Q: The target is a DUF4426 domain-containing protein from Betaproteobacteria.

Target sequence: MPRLISRSLALLALFALATSAPAAGNLAPQTSSQSSVTVKVTPQSLAGAEWAFELVFDTHTQDLKDEPLNSAVLVVDGGAPSAATDWKGDAPGGHHRKGVLRFKAPPGSAANVELRLKRPAESAPRVFRWQLR

Starting nanobody, numbered sequentially: QVQLQESGGGLVQAGGSLRLSCAASRSLSNILQLNWYRQPPGMQRELVATIGSTGYTLYADSVKGRFTISRDRARNTVYLQMNSLKPEDTGVYYCNADVLSAGPAGFADYWGQGTQVTVSS

In silico complex, binder last:
């Protein structure tokens, strides 16, 4: 008893819906080593009203007295530099310090993010870059 | 846009004391740090002392325990108290302010014109 059920209605229904959400860019830590001090900056959150960056300072030789709240600016897509709004981290001193630096999120979509940090006794700021798109 | 003026330099015998002052032309906001530098005769300018916006201090090893940096916010003035002076402390002393800036770099420096300190043996 041959019973053929016609199923021709779904002939070419195999769409590969490639919805490409924009990949979050490379949020990998950026590291600067100079003057016997290593600074590592890792974006923690680049979403919502506040952006957060983890800063880690390491040295064998210096007493780390940085005050990151007043020592950093954020530049997004070549725009005007903006100051940090908050710092929560280890107290000044010692050879290892860690904390989180926060900024107000810029309006709109961001492609290029640059954090500039001027350390005590350094003549030029250290620059950390991420390309988000 | 900010002017810094040093005063209090002069000639002093070894073992003596001087107090340098640096007056700012207006209230300083968005300070990273205020610094004293010195330039000994025939040498490069070198950092002597730093005071940060929250009051942390840093000193060159050569001056630790002898020099004290301080700030009077009401007078827009930074001081360098120099005790137990030595001939090697001779030089031109400069006041310097590092600030956050709205300009494209995000930072700016301001320098005074310097004050001479001469320590005789």

A: However plausible they seem, the structures and binding effects here are all computed rather than measured.

Q: What does the first round, the nanobody's Leu32 to Gly in CDR1, do?

A: Predicted binding is essentially unchanged, so the starting design remains the incumbent. Leucine rests against the target's Ser71 and Lys118, whereas glycine only grazes Glu67 and Asn70. New contacts from the binder's Gln33, Thr57 and Leu100 may compensate.

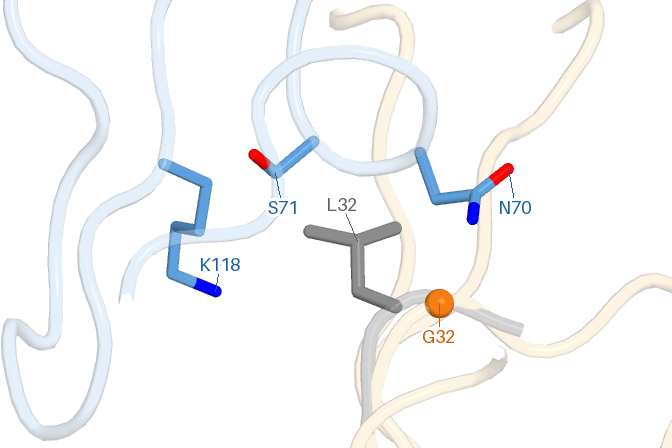
Leu32 to Gly, with the old side chain gray, the new residue orange, and target Asn70, Ser71 and Lys118 blue. The close-ups each come from a single predicted structure, whose polar contacts are dashed; the text follows the consensus of the predictions, so the two can differ.

Q: What about Tyr56 to Phe in CDR2 with Phe107 to Leu in CDR3?

A: The pair is predicted to impair binding severely and is dropped. Tyr56 lay against the target's Lys65 and Glu67, and Phe107 against Ser71, Ala72, Val73, Arg116, Lys118 and Pro125. The variant has no reliable pose, and this round cannot separate the two replacements.

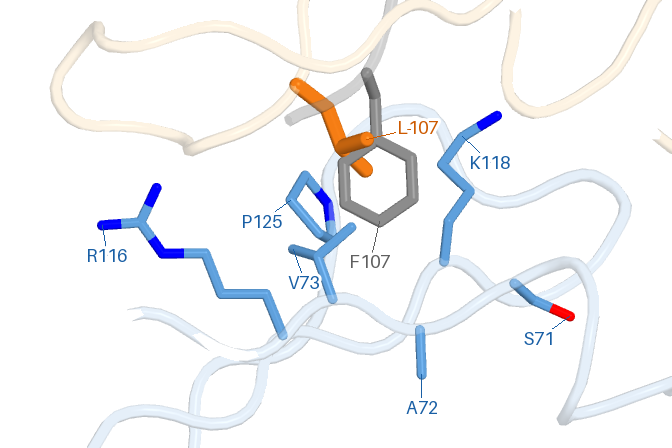
Phe107 to Leu, with target Ser71, Ala72, Val73, Arg116, Lys118 and Pro125.

Q: And Ser53 to Gly in CDR2 with Asp98 to Glu in CDR3?

A: Predicted binding is stronger, and both enter the incumbent. Ser53 hydrogen-bonded to the target's Glu67 and Asn70; glycine bonds to Glu67 through its backbone. Glu98 keeps aspartate's salt bridge to target Lys118. Glycine's flexibility or glutamate's longer reach might ease the fit, but neither can be credited alone.

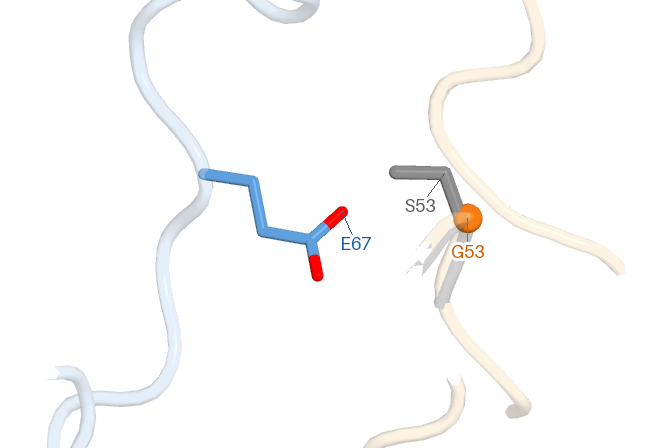
Ser53 to Gly beside target Glu67, with the old binder laid onto the new pose.

Q: How does Gln33 to Phe in CDR1 fare?

A: It is a predicted gain and is carried forward. Glutamine touched only the target's Pro120, while phenylalanine also reaches Lys118 and Arg119. The ring probably suits the nonpolar surface offered by proline and the carbon stems of those basic residues.

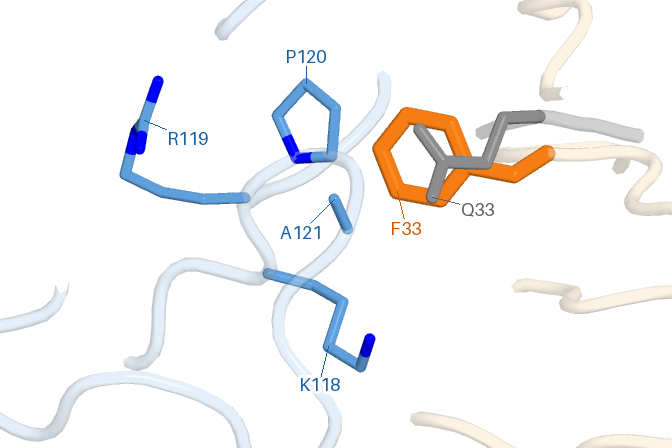
Gln33 to Phe, with target Lys118, Arg119, Pro120 and Ala121.

Q: What happens with Tyr56 to Glu?

A: It is expected neither to help nor to hurt, and the incumbent stands. Tyrosine sits against the target's Lys65, Glu67 and Pro120. Glutamate forms a salt bridge with Lys65, makes a backbone hydrogen bond to Glu67, and touches Glu67 and Pro92. Losing the ring and bringing two acids together may cancel the benefit.

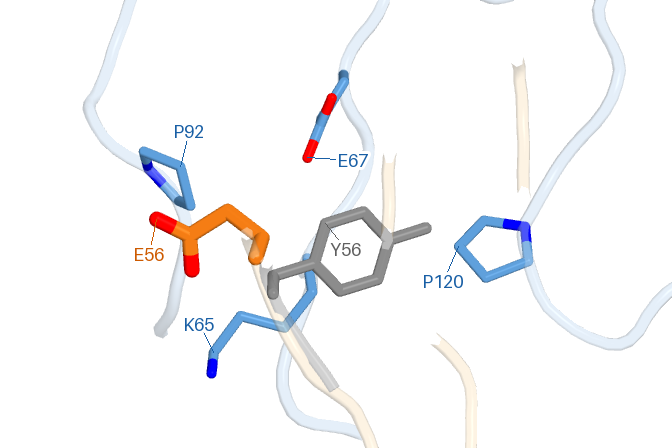
Tyr56 to Glu, with target Lys65, Glu67, Pro92 and Pro120.

Q: And the opposite charge, Tyr56 to Arg?

A: This is a far poorer predicted binder, so tyrosine stays. The nanobody adopts a different pose, with arginine against the target's Leu69, Asn70 and Ala83 and hydrogen-bonded to the Ala84 backbone. A long, positive side chain may be unwelcome at the original site beside target Lys65.

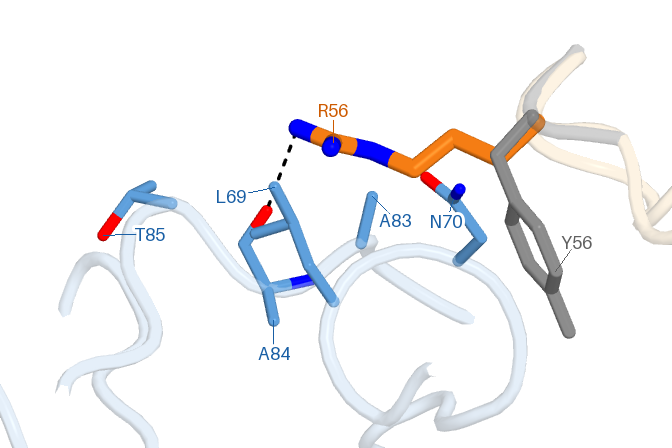
Tyr56 to Arg near target Leu69, Asn70, Ala83, Ala84 and Thr85, with the old binder laid onto the new pose.

Q: What comes of Glu98 to Ile?

A: A large predicted loss, and glutamate is kept. Isoleucine still touches the target's Lys118 but cannot form the salt bridge, which suggests that the charge matters here. A new contact between binder Leu32 and target Asn70 does not make up for it.

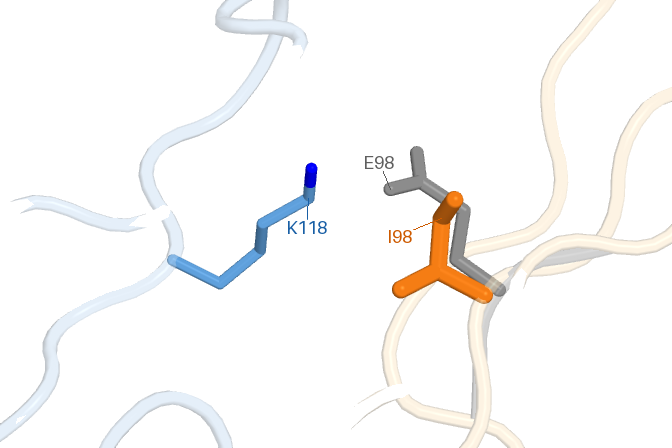
Glu98 to Ile, with target Lys118.

Q: How about Phe107 to Trp?

A: Predicted binding is much weaker, so the incumbent holds. Tryptophan keeps the target's Val73, Arg116, Lys118 and Pro125 and trades Ser71 for Ala72, while binder Leu32 picks up Asn70. Such similar contacts do not explain the loss, though the larger ring may fit awkwardly.

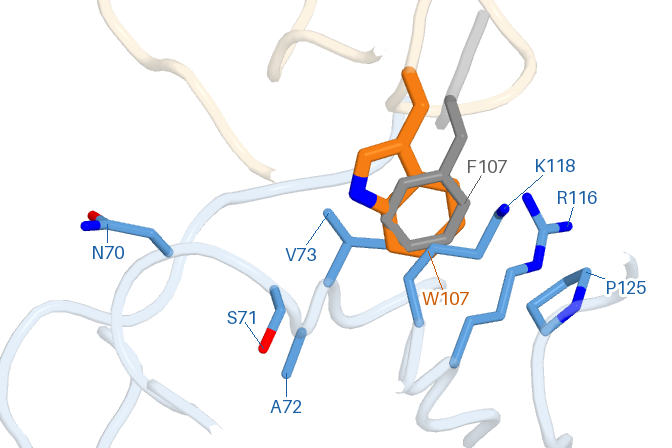
Phe107 to Trp, with target Asn70, Ser71, Ala72, Val73, Arg116, Lys118 and Pro125.

Q: What of Tyr56 to Val together with Ala105 to Trp in CDR3?

A: Predicted binding stays about level, and neither is adopted. Valine keeps the target's Lys65 and Glu67, exchanges Pro120 for Pro92, and adds a backbone hydrogen bond to Glu67. Trp105 retains alanine's backbone bond to target Arg116 and leans on Arg116 and Pro125, while binder Phe33 loses Lys118. Opposing effects could be hidden within the pair.

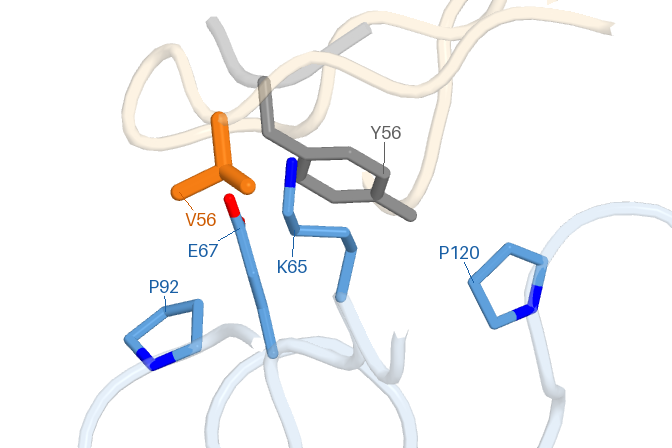
Tyr56 to Val, with target Lys65, Glu67, Pro92 and Pro120.

Q: What does Phe107 to Leu do on its own?

A: It is expected to hurt badly and is discarded. Phenylalanine's contacts with the target's Ser71, Val73, Arg116, Lys118 and Pro125 give way to no dependable pose. Leucine is hydrophobic too, but perhaps lacks the flat face to span this patch. This replacement could account for the earlier loss alongside Tyr56 to Phe.

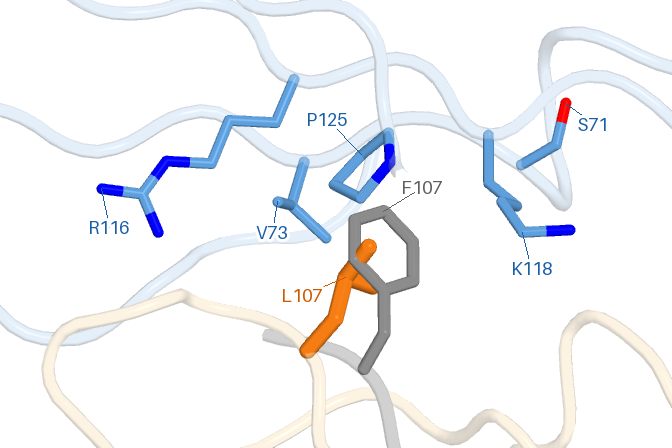
Phe107 to Leu, with target Ser71, Val73, Arg116, Lys118 and Pro125.

Q: And Leu100 to Lys in CDR3?

A: There is little predicted change, so leucine remains. It only brushes the target's Asn70 and Val73, while lysine settles against Asn70 without a salt bridge. The position seems peripheral enough to tolerate a charge.

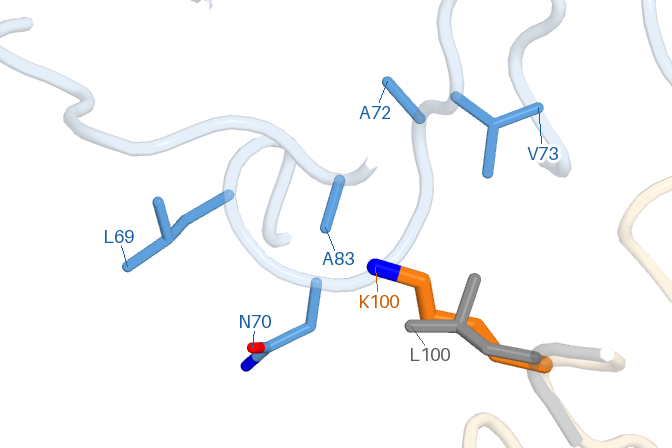
Leu100 to Lys, with target Leu69, Asn70, Ala72, Val73 and Ala83.

Q: What follows from Leu58 to Arg in CDR2?

A: It is predicted to impair binding sharply and is not kept. Leucine rests on the target's Pro120, whereas arginine scarcely reaches Gln62 and Pro120, although binder Leu32 gains Asn70. The likely costs are lost nonpolar contact and a positive charge near target Lys65.

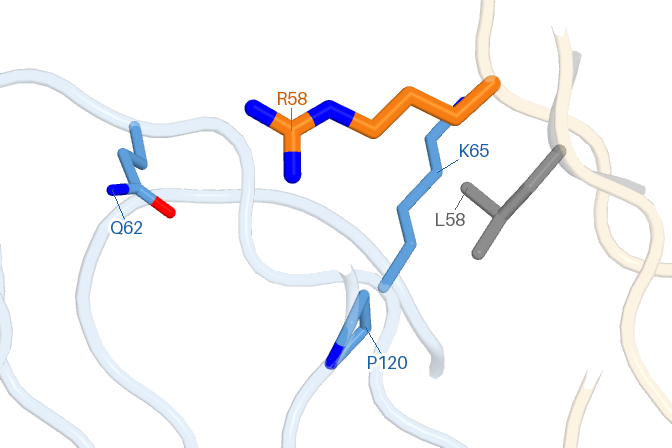
Leu58 to Arg, with target Gln62, Lys65 and Pro120.

Q: How does Phe107 to Met compare with the incumbent?

A: It is a much poorer predicted binder, and phenylalanine stays. No credible pose emerges to replace the ring's contacts from target Ser71 across to Pro125. Taken with leucine and tryptophan, this suggests the site needs a particular shape as well as hydrophobicity.

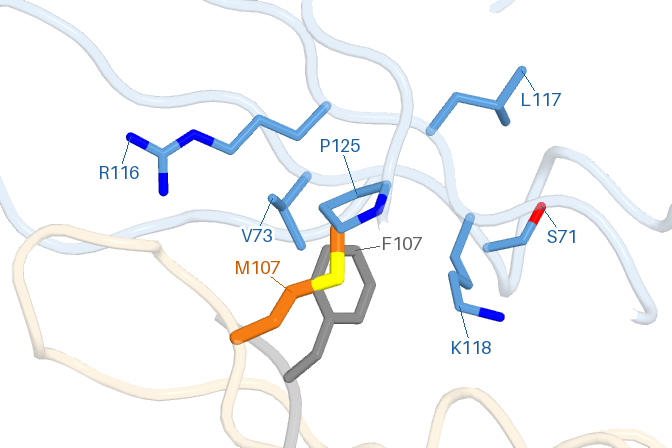
Phe107 to Met, with target Ser71, Val73, Arg116, Leu117, Lys118 and Pro125.

Q: And Tyr56 to Asp with Phe107 to Tyr?

A: Together they bring a large predicted loss, and both are dropped. With the pose uncertain, the fate of Tyr56's contacts around target Glu67 and Phe107's around Arg116 is unknown. An added hydroxyl might upset the sensitive position 107, but the aspartate could also be responsible.

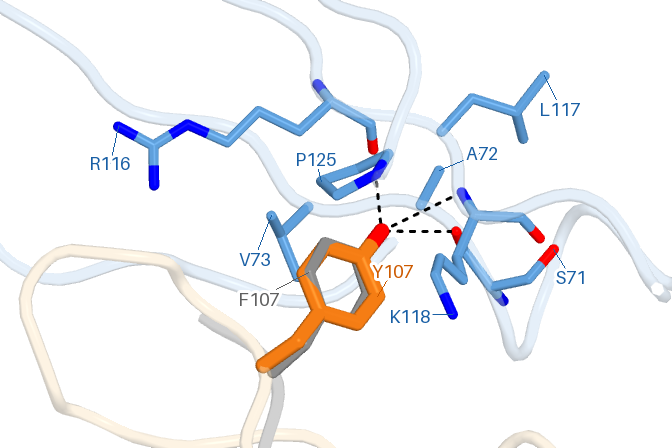
Phe107 to Tyr, with target Ser71, Ala72, Val73, Arg116, Leu117, Lys118 and Pro125.

Q: What about Ala102 to Tyr with Gly106 to Met, both in CDR3?

A: Predicted binding is far weaker, leaving the incumbent in place. Ala102 skimmed the target's Pro81, and Gly106 skimmed Val73, Pro81 and Arg116; the variant has no trustworthy pose. Added bulk may crowd the interface, or losing glycine may reshape the loop, but neither replacement is isolated.

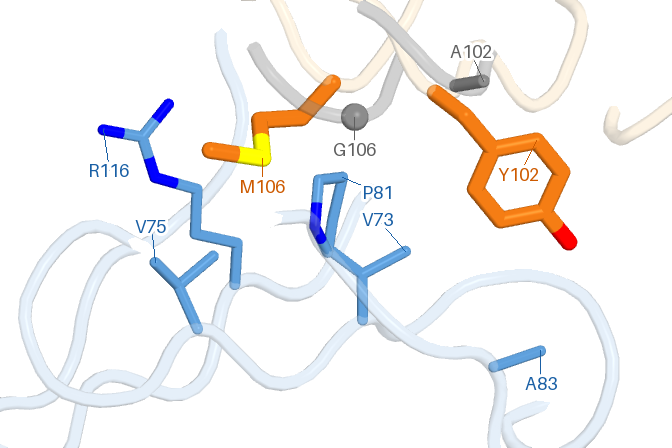
Gly106 to Met and Ala102 to Tyr, with target Val73, Val75, Pro81, Ala83 and Arg116.

Q: What does Phe33 to Asp do?

A: It is expected to hurt considerably, so phenylalanine is retained. The ring covered the target's Lys118, Arg119 and Pro120, while aspartate hardly touches Pro120 and forms no salt bridge. Despite its basic residues, this spot apparently rewards surface coverage over a short acid.

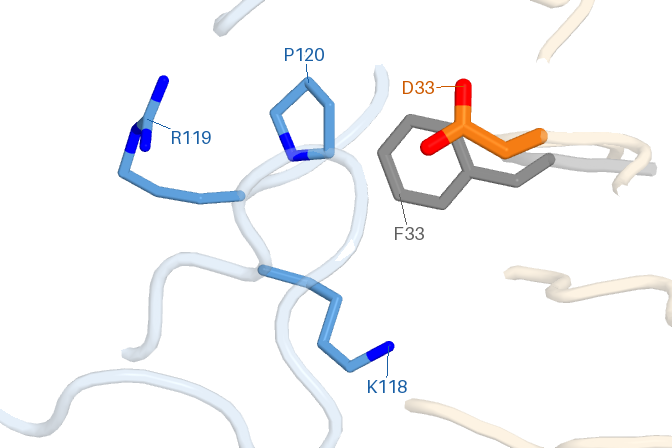
Phe33 to Asp, with target Lys118, Arg119 and Pro120.

Q: And Tyr56 to Ser?

A: It is predicted to improve binding and joins the incumbent. Serine gives up tyrosine's packing against the target's Lys65, Glu67 and Pro120 for a hydrogen bond to Glu67. Binder Leu32 gains Asn70 and Leu58 gains Lys65, while Phe33 loses Lys118. A small hydroxyl-bearing side chain may satisfy Glu67 while letting its neighbours settle.

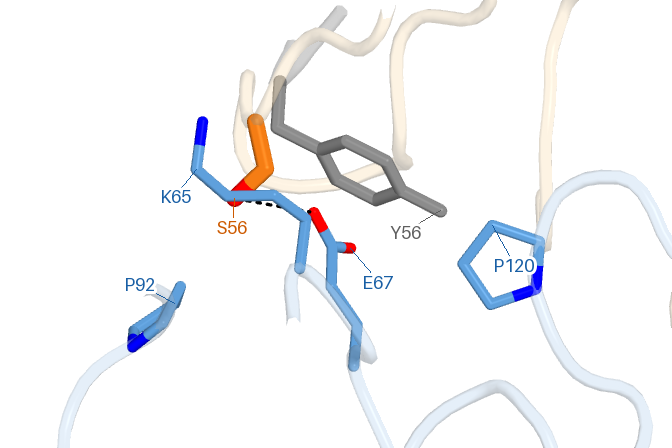
Tyr56 to Ser, with target Lys65, Glu67, Pro92 and Pro120.

Q: Which design is best overall?

A: The one carrying Gln33 to Phe, Ser53 to Gly, Tyr56 to Ser and Asp98 to Glu. Its predicted binding is far stronger than the starting design's, and its interface is modelled with confidence.

Final sequence: QVQLQESGGGLVQAGGSLRLSCAASRSLSNILFLNWYRQPPGMQRELVATIGGTGSTLYADSVKGRFTISRDRARNTVYLQMNSLKPEDTGVYYCNAEVLSAGPAGFADYWGQGTQVTVSS

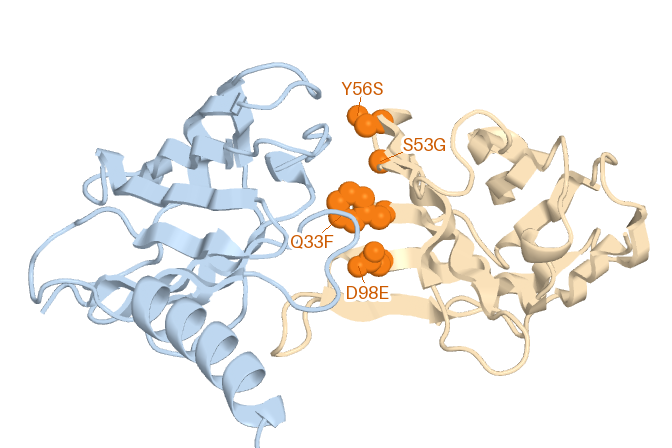
The whole final complex, with the target pale blue, the binder pale orange, and side chains that differ from the start as orange spheres.

Q: What does this target want from a binder?

A: In CDR3, the predictions favor phenylalanine at 107, spread over the target's Ser71 to Val73, Arg116, Lys118 and Pro125, and an acid at 98 to pair with Lys118. The backbone of binder Pro104 and Ala105 holds target Arg116.

In CDR2, they favor small residues that hydrogen-bond to target Glu67: Gly53, Thr54 and Ser56, with Gly53 supported only alongside Glu98. The binder's Thr57 backbone and nonpolar Leu58 meet target Lys65. In CDR1, they favor an aromatic ring at 33 over target Arg119 and Pro120, while framework Leu47 touches Ala121. Binder positions 32 and 100 appear more forgiving.

They disfavor leucine, methionine or tryptophan at 107, isoleucine in place of the acid at 98, aspartate at 33, arginine at 56 or 58, and enlarging 102 and 106 together.